# Side-chain requirements of a nanobody against Perkinsus cofilin

The site on Perkinsus cofilin posed a problem of mixed chemistry: a helix presented valine and methionine among lysines, with loops nearby. A nanobody had to cover the nonpolar groups while leaving charged and polar ones either paired or open to water.

Target sequence: MACSGVVADGDCIVSYNNLKLKHDKRYIIYAFTPDNKRIVIESEGTKDKTYDDFKQALLASHEPRYAVVDFEFEHDESGAKQEKVLFIFWSPDTAPVKRKMLFASSKDAIRKPLDGVYQEIQCNDEGDLLFEEIKKKVQK

Starting nanobody sequence: QLQLVESGGGLVQAGGSLRLSCTASGSTDVMGWFRQGPGKEREFVAYIDLDDGDTYYADSVKGRFTISRDNAKNTLYLQMNSLKSEDTAVYYCAAANDDIEKALVWGKGTRVTVSS

Predicted complex (target, then binder):
Amino acid sequence: MACSGVVADGDCIVSYNNLKLKHDKRYIIYAFTPDNKRIVIESEGTKDKTYDDFKQALLASHEPRYAVVDFEFEHDESGAKQEKVLFIFWSPDTAPVKRKMLFASSKDAIRKPLDGVYQEIQCNDEGDLLFEEIKKKVQK
Amino acid sequence: QLQLVESGGGLVQAGGSLRLSCTASGSTDVMGWFRQGPGKEREFVAYIDLDDGDTYYADSVKGRFTISRDNAKNTLYLQMNSLKSEDTAVYYCAAANDDIEKALVWGKGTRVTVSS
Repeated sequence: MACSGVVADGDCIVSYNNLKLKHDKRYIIYAFTPDNKRIVIESEGTKDKTYDDFKQALLASHEPRYAVVDFEFEHDESGAKQEKVLFIFWSPDTAPVKRKMLFASSKDAIRKPLDGVYQEIQCNDEGDLLFEEIKKKVQK
Repeated sequence: QLQLVESGGGLVQAGGSLRLSCTASGSTDVMGWFRQGPGKEREFVAYIDLDDGDTYYADSVKGRFTISRDNAKNTLYLQMNSLKSEDTAVYYCAAANDDIEKALVWGKGTRVTVSS
């Protein structure tokens, strides 16, 4: 359950289901409306976007965000190419603490409706977002 | 480094009450409670904005749980009434301060078990 009164727009869930089932997007980034009552899509990346494009999009606001990303990597041991749908909770250490609490307390409003997420990962600085760091967590 | 110490967990029968405490080692701008049930992800329970005293609750606990703070003791409380088996979880205190520790700091947790 989310913080009282916070809801995710229906478009957030529809877009996620398309990413998951149709593989039509690289990523979706979610943010709050200015009144802090609704979670909405801030931006989306088409399938031609890279992981670095996603990372730069997350870093741009310097504020917390929720995101989903279709994470493509080559498995270290098998060499197999894999795709995993990840939920990224971006909570930068430099963000205002009340913004971080708002996002932490509201996460379930967006996370719970997203069925089939492979893994949820919290990231607090750019180091946590490095491709190799995410890959390590996903392969474990 | 901000440190948080939770206490007050235990075994309680359904319908019962329990009060959790969390003492912070320094000043905080925001404090809250989260919990992680068996086989579940950590979920929000309640938080308090320490500047204006506004409180926020997850729908699942609203009306049954009350968050409060003793400013003089730097201690956060969670009064849990009408407990249900679904409330069984490890309860975590979280806090932050813009001047000292910008990341949310978490306590080690206190276990609450609600039996039938």

Residues were numbered sequentially along each chain, without an antibody scheme. All structures and binding outcomes described here were computed, and none was measured. Each variant was compared with the parent sequence, meaning the best design up to that point.

## Aspartate 54, asparagine 97 and glutamate 101 to serine

Mutating binder aspartate 54, asparagine 97 and glutamate 101 to serine gave a variant that ranked better and became the parent sequence. Before and after, position 54 had no lasting contact, while the other two only grazed target Val97. Elsewhere, binder Phe44 gained contact with target Ala2, and binder Asp59 met and hydrogen-bonded to target Ser4. No single mutation could be credited.

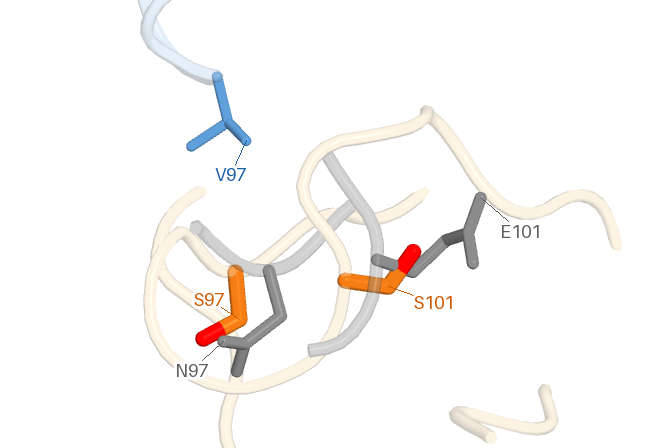
Binder asparagine 97 and glutamate 101 to serine near target Val97, with old side chains gray, new ones orange and target residues blue. Throughout, dashed lines are the polar contacts of just the one model drawn; the description keeps to bonds found in a majority of the models.

## Alanine 94 to tyrosine

Alanine 94 to tyrosine was computed to be highly unfavorable and was dropped. The ring rested on target Met101, which alanine had scarcely reached, but binder Phe34 lost that methionine and binder Phe44 lost target Ala2 and Cys3. In these surroundings, the added bulk apparently displaced existing contacts.

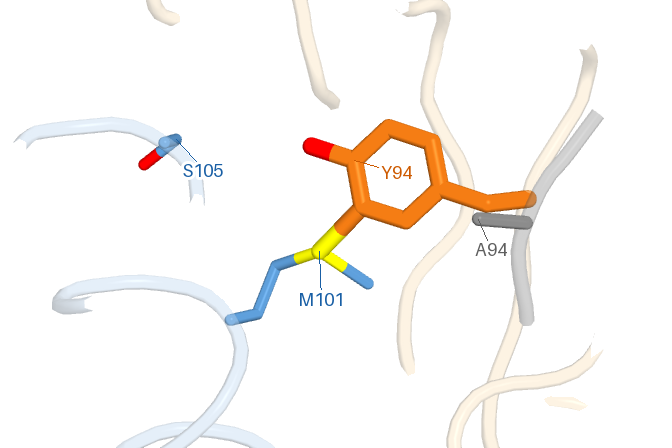
Binder alanine 94 to tyrosine, with target Met101 and Ser105.

## Tyrosine 47 to arginine, serine 97 to glycine

With tyrosine 47 to arginine and serine 97 to glycine, the nanobody greatly underperformed in silico. Binder Tyr47 had covered target Met101 and Ser105, whereas the variant could not be placed reliably. A charged group probably suited that methionine poorly, although glycine may also have loosened its loop.

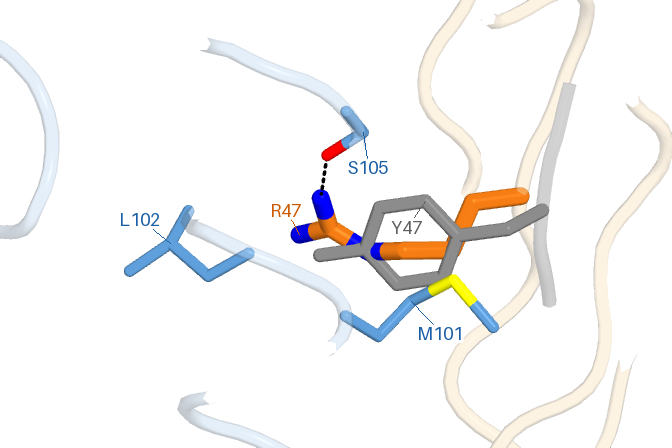
Binder tyrosine 47 to arginine, with target Met101, Leu102 and Ser105.

## Lysine 102 to asparagine, alanine 103 to lysine

Lysine 102 to asparagine with alanine 103 to lysine was predicted to destabilize the complex. Position 102 kept its backbone hydrogen bond to target Lys100 but shifted from target Thr94 to Asp93. Binder Lys103 formed a salt bridge with that aspartate, which alanine had only brushed. This apparently did not offset the losses, which included binder Phe44 against target Ala2 and binder Asp59 against target Ser4.

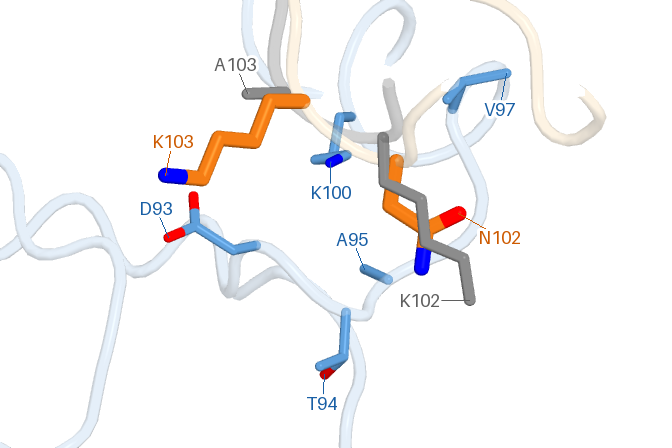
Binder lysine 102 to asparagine and alanine 103 to lysine, with target Asp93, Thr94 and Lys100.

## Serine 101 to asparagine

Serine 101 to asparagine left the ranking essentially unchanged, and serine was retained. A marginal contact with target Val97 disappeared, suggesting that it had contributed little.

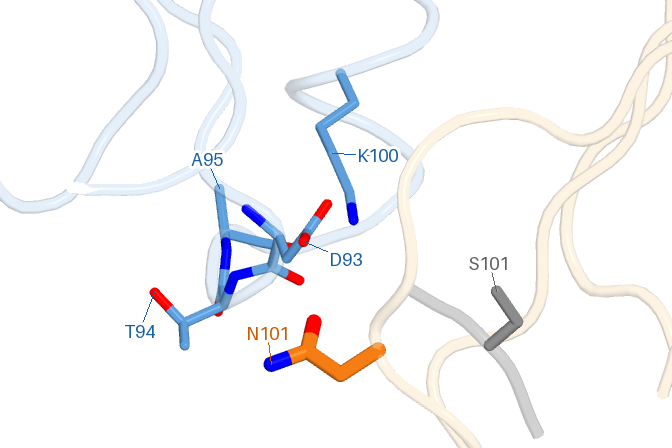
Binder serine 101 to asparagine near target Asp93, Thr94 and Lys100, with the parent overlaid on the new pose.

## Lysine 102 to asparagine

The variant carrying lysine 102 to asparagine alone was expected to be a weaker binder. Asparagine hydrogen-bonded to the backbone of target Asp93, touched target Val97 and preserved the backbone bond to target Lys100, but gave up target Thr94. Lysine's reach or charge may have been worth more than the new contacts.

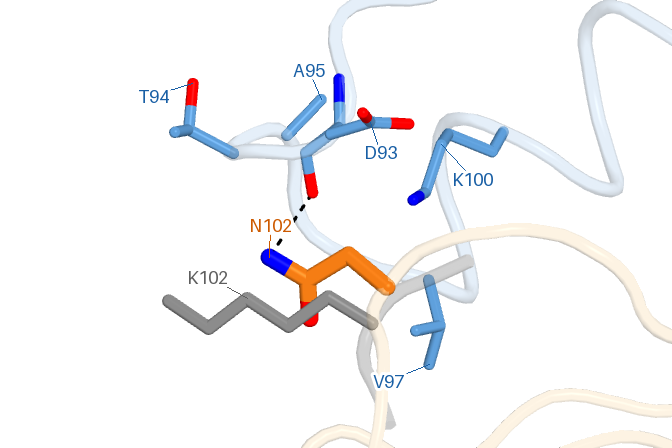
Binder lysine 102 to asparagine, with target Asp93, Thr94, Val97 and Lys100.

## Lysine 102 to tyrosine

Lysine 102 to tyrosine ranked far worse. Both the contact with target Thr94 and the backbone bond to target Lys100 persisted, so the contacts offered no explanation. Together with the asparagine variants, this suggested a preference for a flexible, positive side chain near target Asp93.

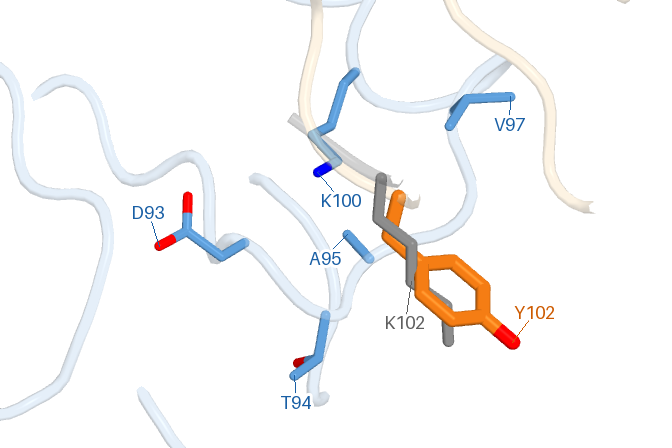
Binder lysine 102 to tyrosine, with target Asp93, Thr94 and Lys100.

## Aspartate 98 to proline

Aspartate 98 to proline was predicted to destabilize the complex severely. Aspartate had leaned on target Val97 and hydrogen-bonded to its backbone, and no dependable arrangement emerged for the variant. Proline's side chain could not supply that bond, and its ring may have distorted the loop.

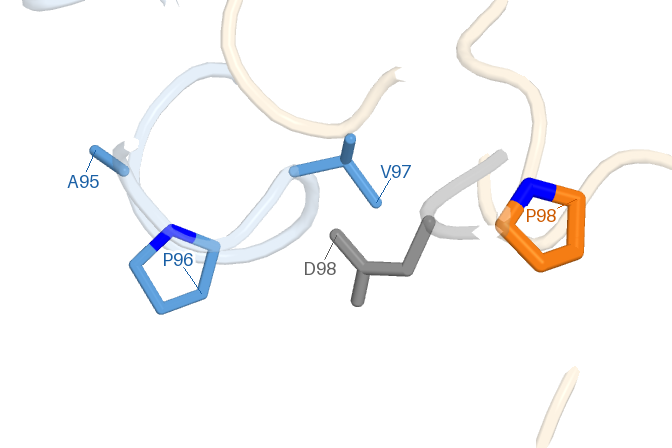
Binder aspartate 98 to proline, overlaid on the parent's pose beside target Ala95, Pro96 and Val97.

## Alanine 94 to tyrosine, alanine 96 to glycine

Alanine 94 to tyrosine combined with alanine 96 to glycine greatly outperformed the parent sequence in silico, and both were carried forward. Tyrosine again reached target Met101, while position 96 largely withdrew from target Val97. Binder Leu104 now lay against target Val97, Lys100 and Met101. Because tyrosine alone had ranked far worse, removing the nearby methyl group probably supplied room or flexibility for the ring. Glycine was not tested alone.

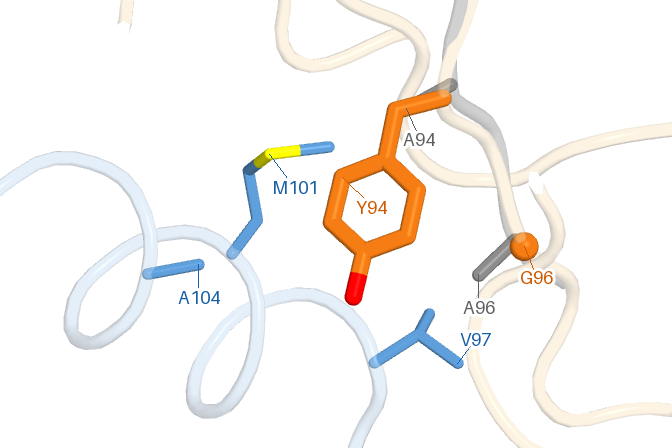
Binder alanine 94 to tyrosine and alanine 96 to glycine, with target Val97, Met101 and Ala104.

## Aspartate 49 to threonine, tyrosine 94 to tryptophan, glycine 96 to serine

Together, aspartate 49 to threonine, tyrosine 94 to tryptophan and glycine 96 to serine were computed to be strongly unfavorable. The binding geometry became uncertain. Threonine could not reproduce the salt bridge from binder Asp49 to target Lys98, and enlarging positions 94 and 96 may have crowded the target helix, but these effects were not separated.

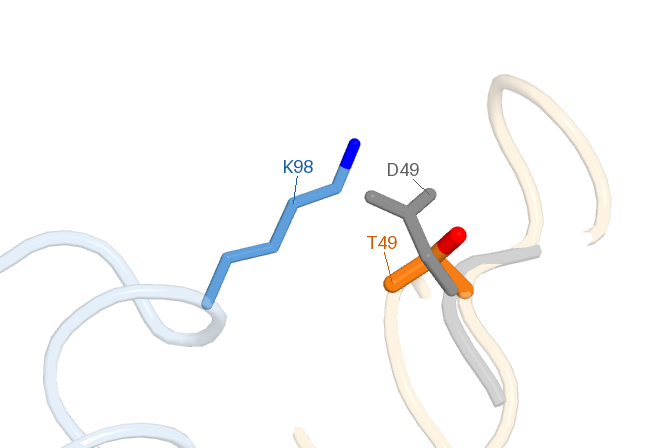
Binder aspartate 49 to threonine, overlaid on the parent's pose beside target Lys98.

## Leucine 50 to valine

Leucine 50 to valine was expected to give a stronger binder and entered the parent sequence. Neither residue contacted the target consistently, and binder Asp51 lost its packing against target Lys98 while keeping the salt bridge. The contacts did not account for the gain.

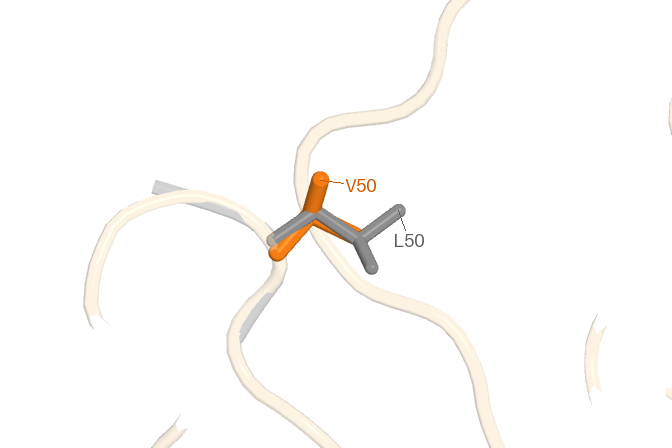
Binder leucine 50 to valine, with no target residue near enough to draw.

## Aspartate 98 to phenylalanine

A far worse ranking followed mutation of aspartate 98 to phenylalanine. Aspartate had fitted against target Pro96 and Val97 and bonded to the latter's backbone, whereas the variant had no trustworthy placement. A large nonpolar ring presumably could not replace that hydrogen bond.

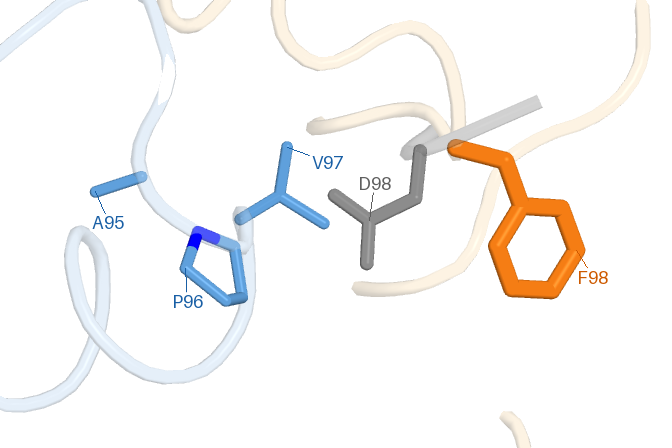
Binder aspartate 98 to phenylalanine, overlaid on the parent's pose beside target Ala95, Pro96 and Val97.

## Tyrosine 56 to phenylalanine, aspartate 98 to isoleucine

Tyrosine 56 to phenylalanine with aspartate 98 to isoleucine underperformed by a wide margin in silico. Its contacts could not be assigned with confidence. Phenylalanine preserved the ring that had met target Cys3, so loss of the binder Asp98 hydrogen bond seemed the likelier cause, consistent with the other replacements there.

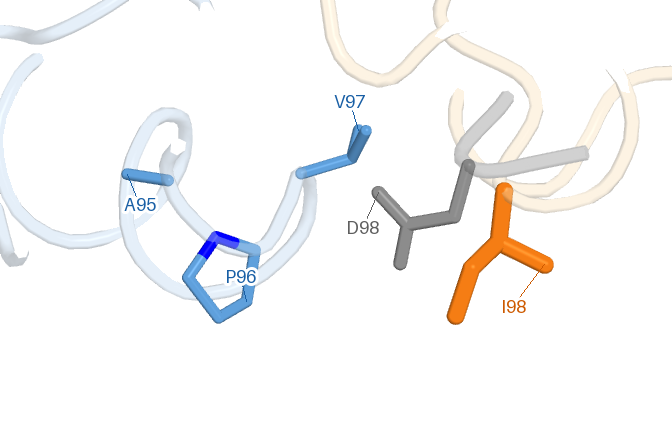
Binder aspartate 98 to isoleucine, with target Ala95, Pro96 and Val97.

## Tyrosine 56 to isoleucine, serine 97 to glutamate, lysine 102 to histidine

A much weaker binder was expected from tyrosine 56 to isoleucine, serine 97 to glutamate and lysine 102 to histidine. The original residues had contacted target Cys3, Val97 (faintly) and Thr94, respectively, and the variant's position was unresolved. Losing lysine fitted earlier results, but any of the three could have contributed.

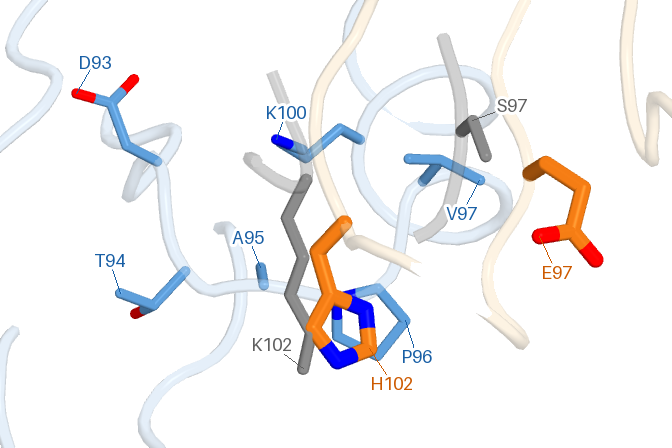
Binder lysine 102 to histidine and serine 97 to glutamate, with target Asp93, Thr94, Val97 and Lys100.

## Tyrosine 94 to valine, glycine 96 to tryptophan

Tyrosine 94 to valine with glycine 96 to tryptophan ranked far worse. No reliable complex was obtained. Valine probably fell short of target Met101, while tryptophan may have been too large for the space glycine had left beside target Val97.

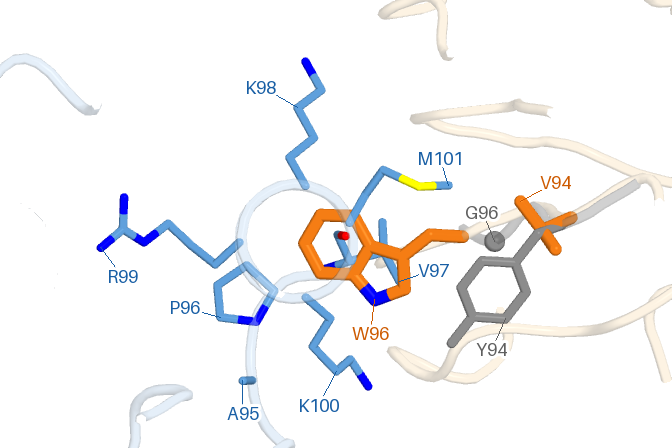
Binder tyrosine 94 to valine and glycine 96 to tryptophan, overlaid on the parent's pose beside target Ala95 through Met101.

## Tyrosine 94 to tryptophan, leucine 104 to methionine

Tyrosine 94 to tryptophan with leucine 104 to methionine was computed to be roughly neutral and was not adopted. Tryptophan extended the contact with target Met101 to target Lys100 and Ala104, while binder Met104 kept target Val97 and Lys100 but lost Met101. Gain and loss may have cancelled.

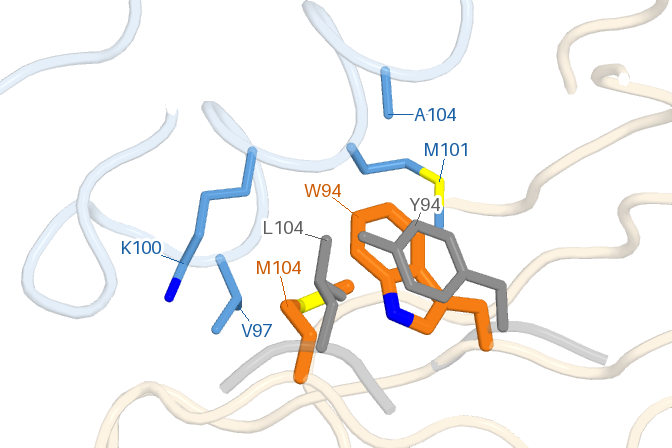
Binder tyrosine 94 to tryptophan and leucine 104 to methionine, with target Val97, Lys100, Met101 and Ala104.

## The final sequence and the preferences of the site

The best design was the leucine 50 to valine variant, which also carried Ser54, Tyr94, Gly96, Ser97 and Ser101. It ranked far better than the start, with a confidently predicted interface.

Final sequence: QLQLVESGGGLVQAGGSLRLSCTASGSTDVMGWFRQGPGKEREFVAYIDVDDGSTYYADSVKGRFTISRDNAKNTLYLQMNSLKSEDTAVYYCYAGSDDISKALVWGKGTRVTVSS

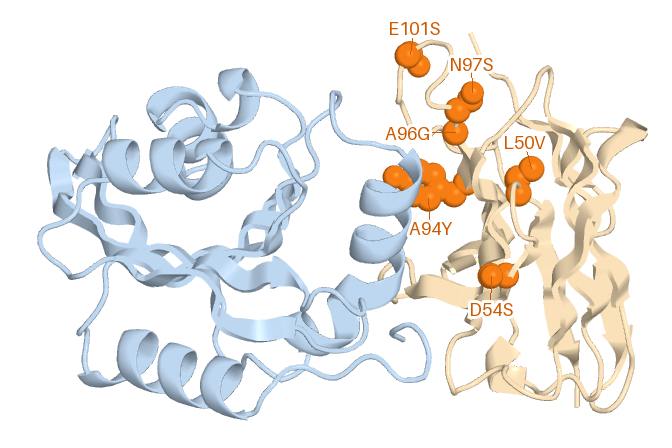
The final complex, with the target pale blue, the binder pale orange and side chains differing from the start as orange spheres.

The predictions favored an aromatic and aliphatic cover over target Val97 and Met101, supplied by binder Val30, Phe34, Tyr47, Tyr94 and Leu104. A large ring at position 94 was accommodated only alongside glycine at 96. At the target's amino terminus, binder Phe44 and Tyr56 met Cys3, while binder Asp59 and the Tyr57 backbone hydrogen-bonded to target Ser4.

Around this core, the favored designs kept specific polar partners: binder Asp98 for the backbone of target Val97, binder Asp49 and Asp51 for target Lys98, and binder Lys102 beside target Thr94. Small neutral residues sufficed at binder positions 54, 97 and 101. The predictions argued against nonpolar replacements for Asp98, against replacing Lys102 and, less certainly because mutations came together, against charge at position 47, loss of the acid at 49 or bulk at 96.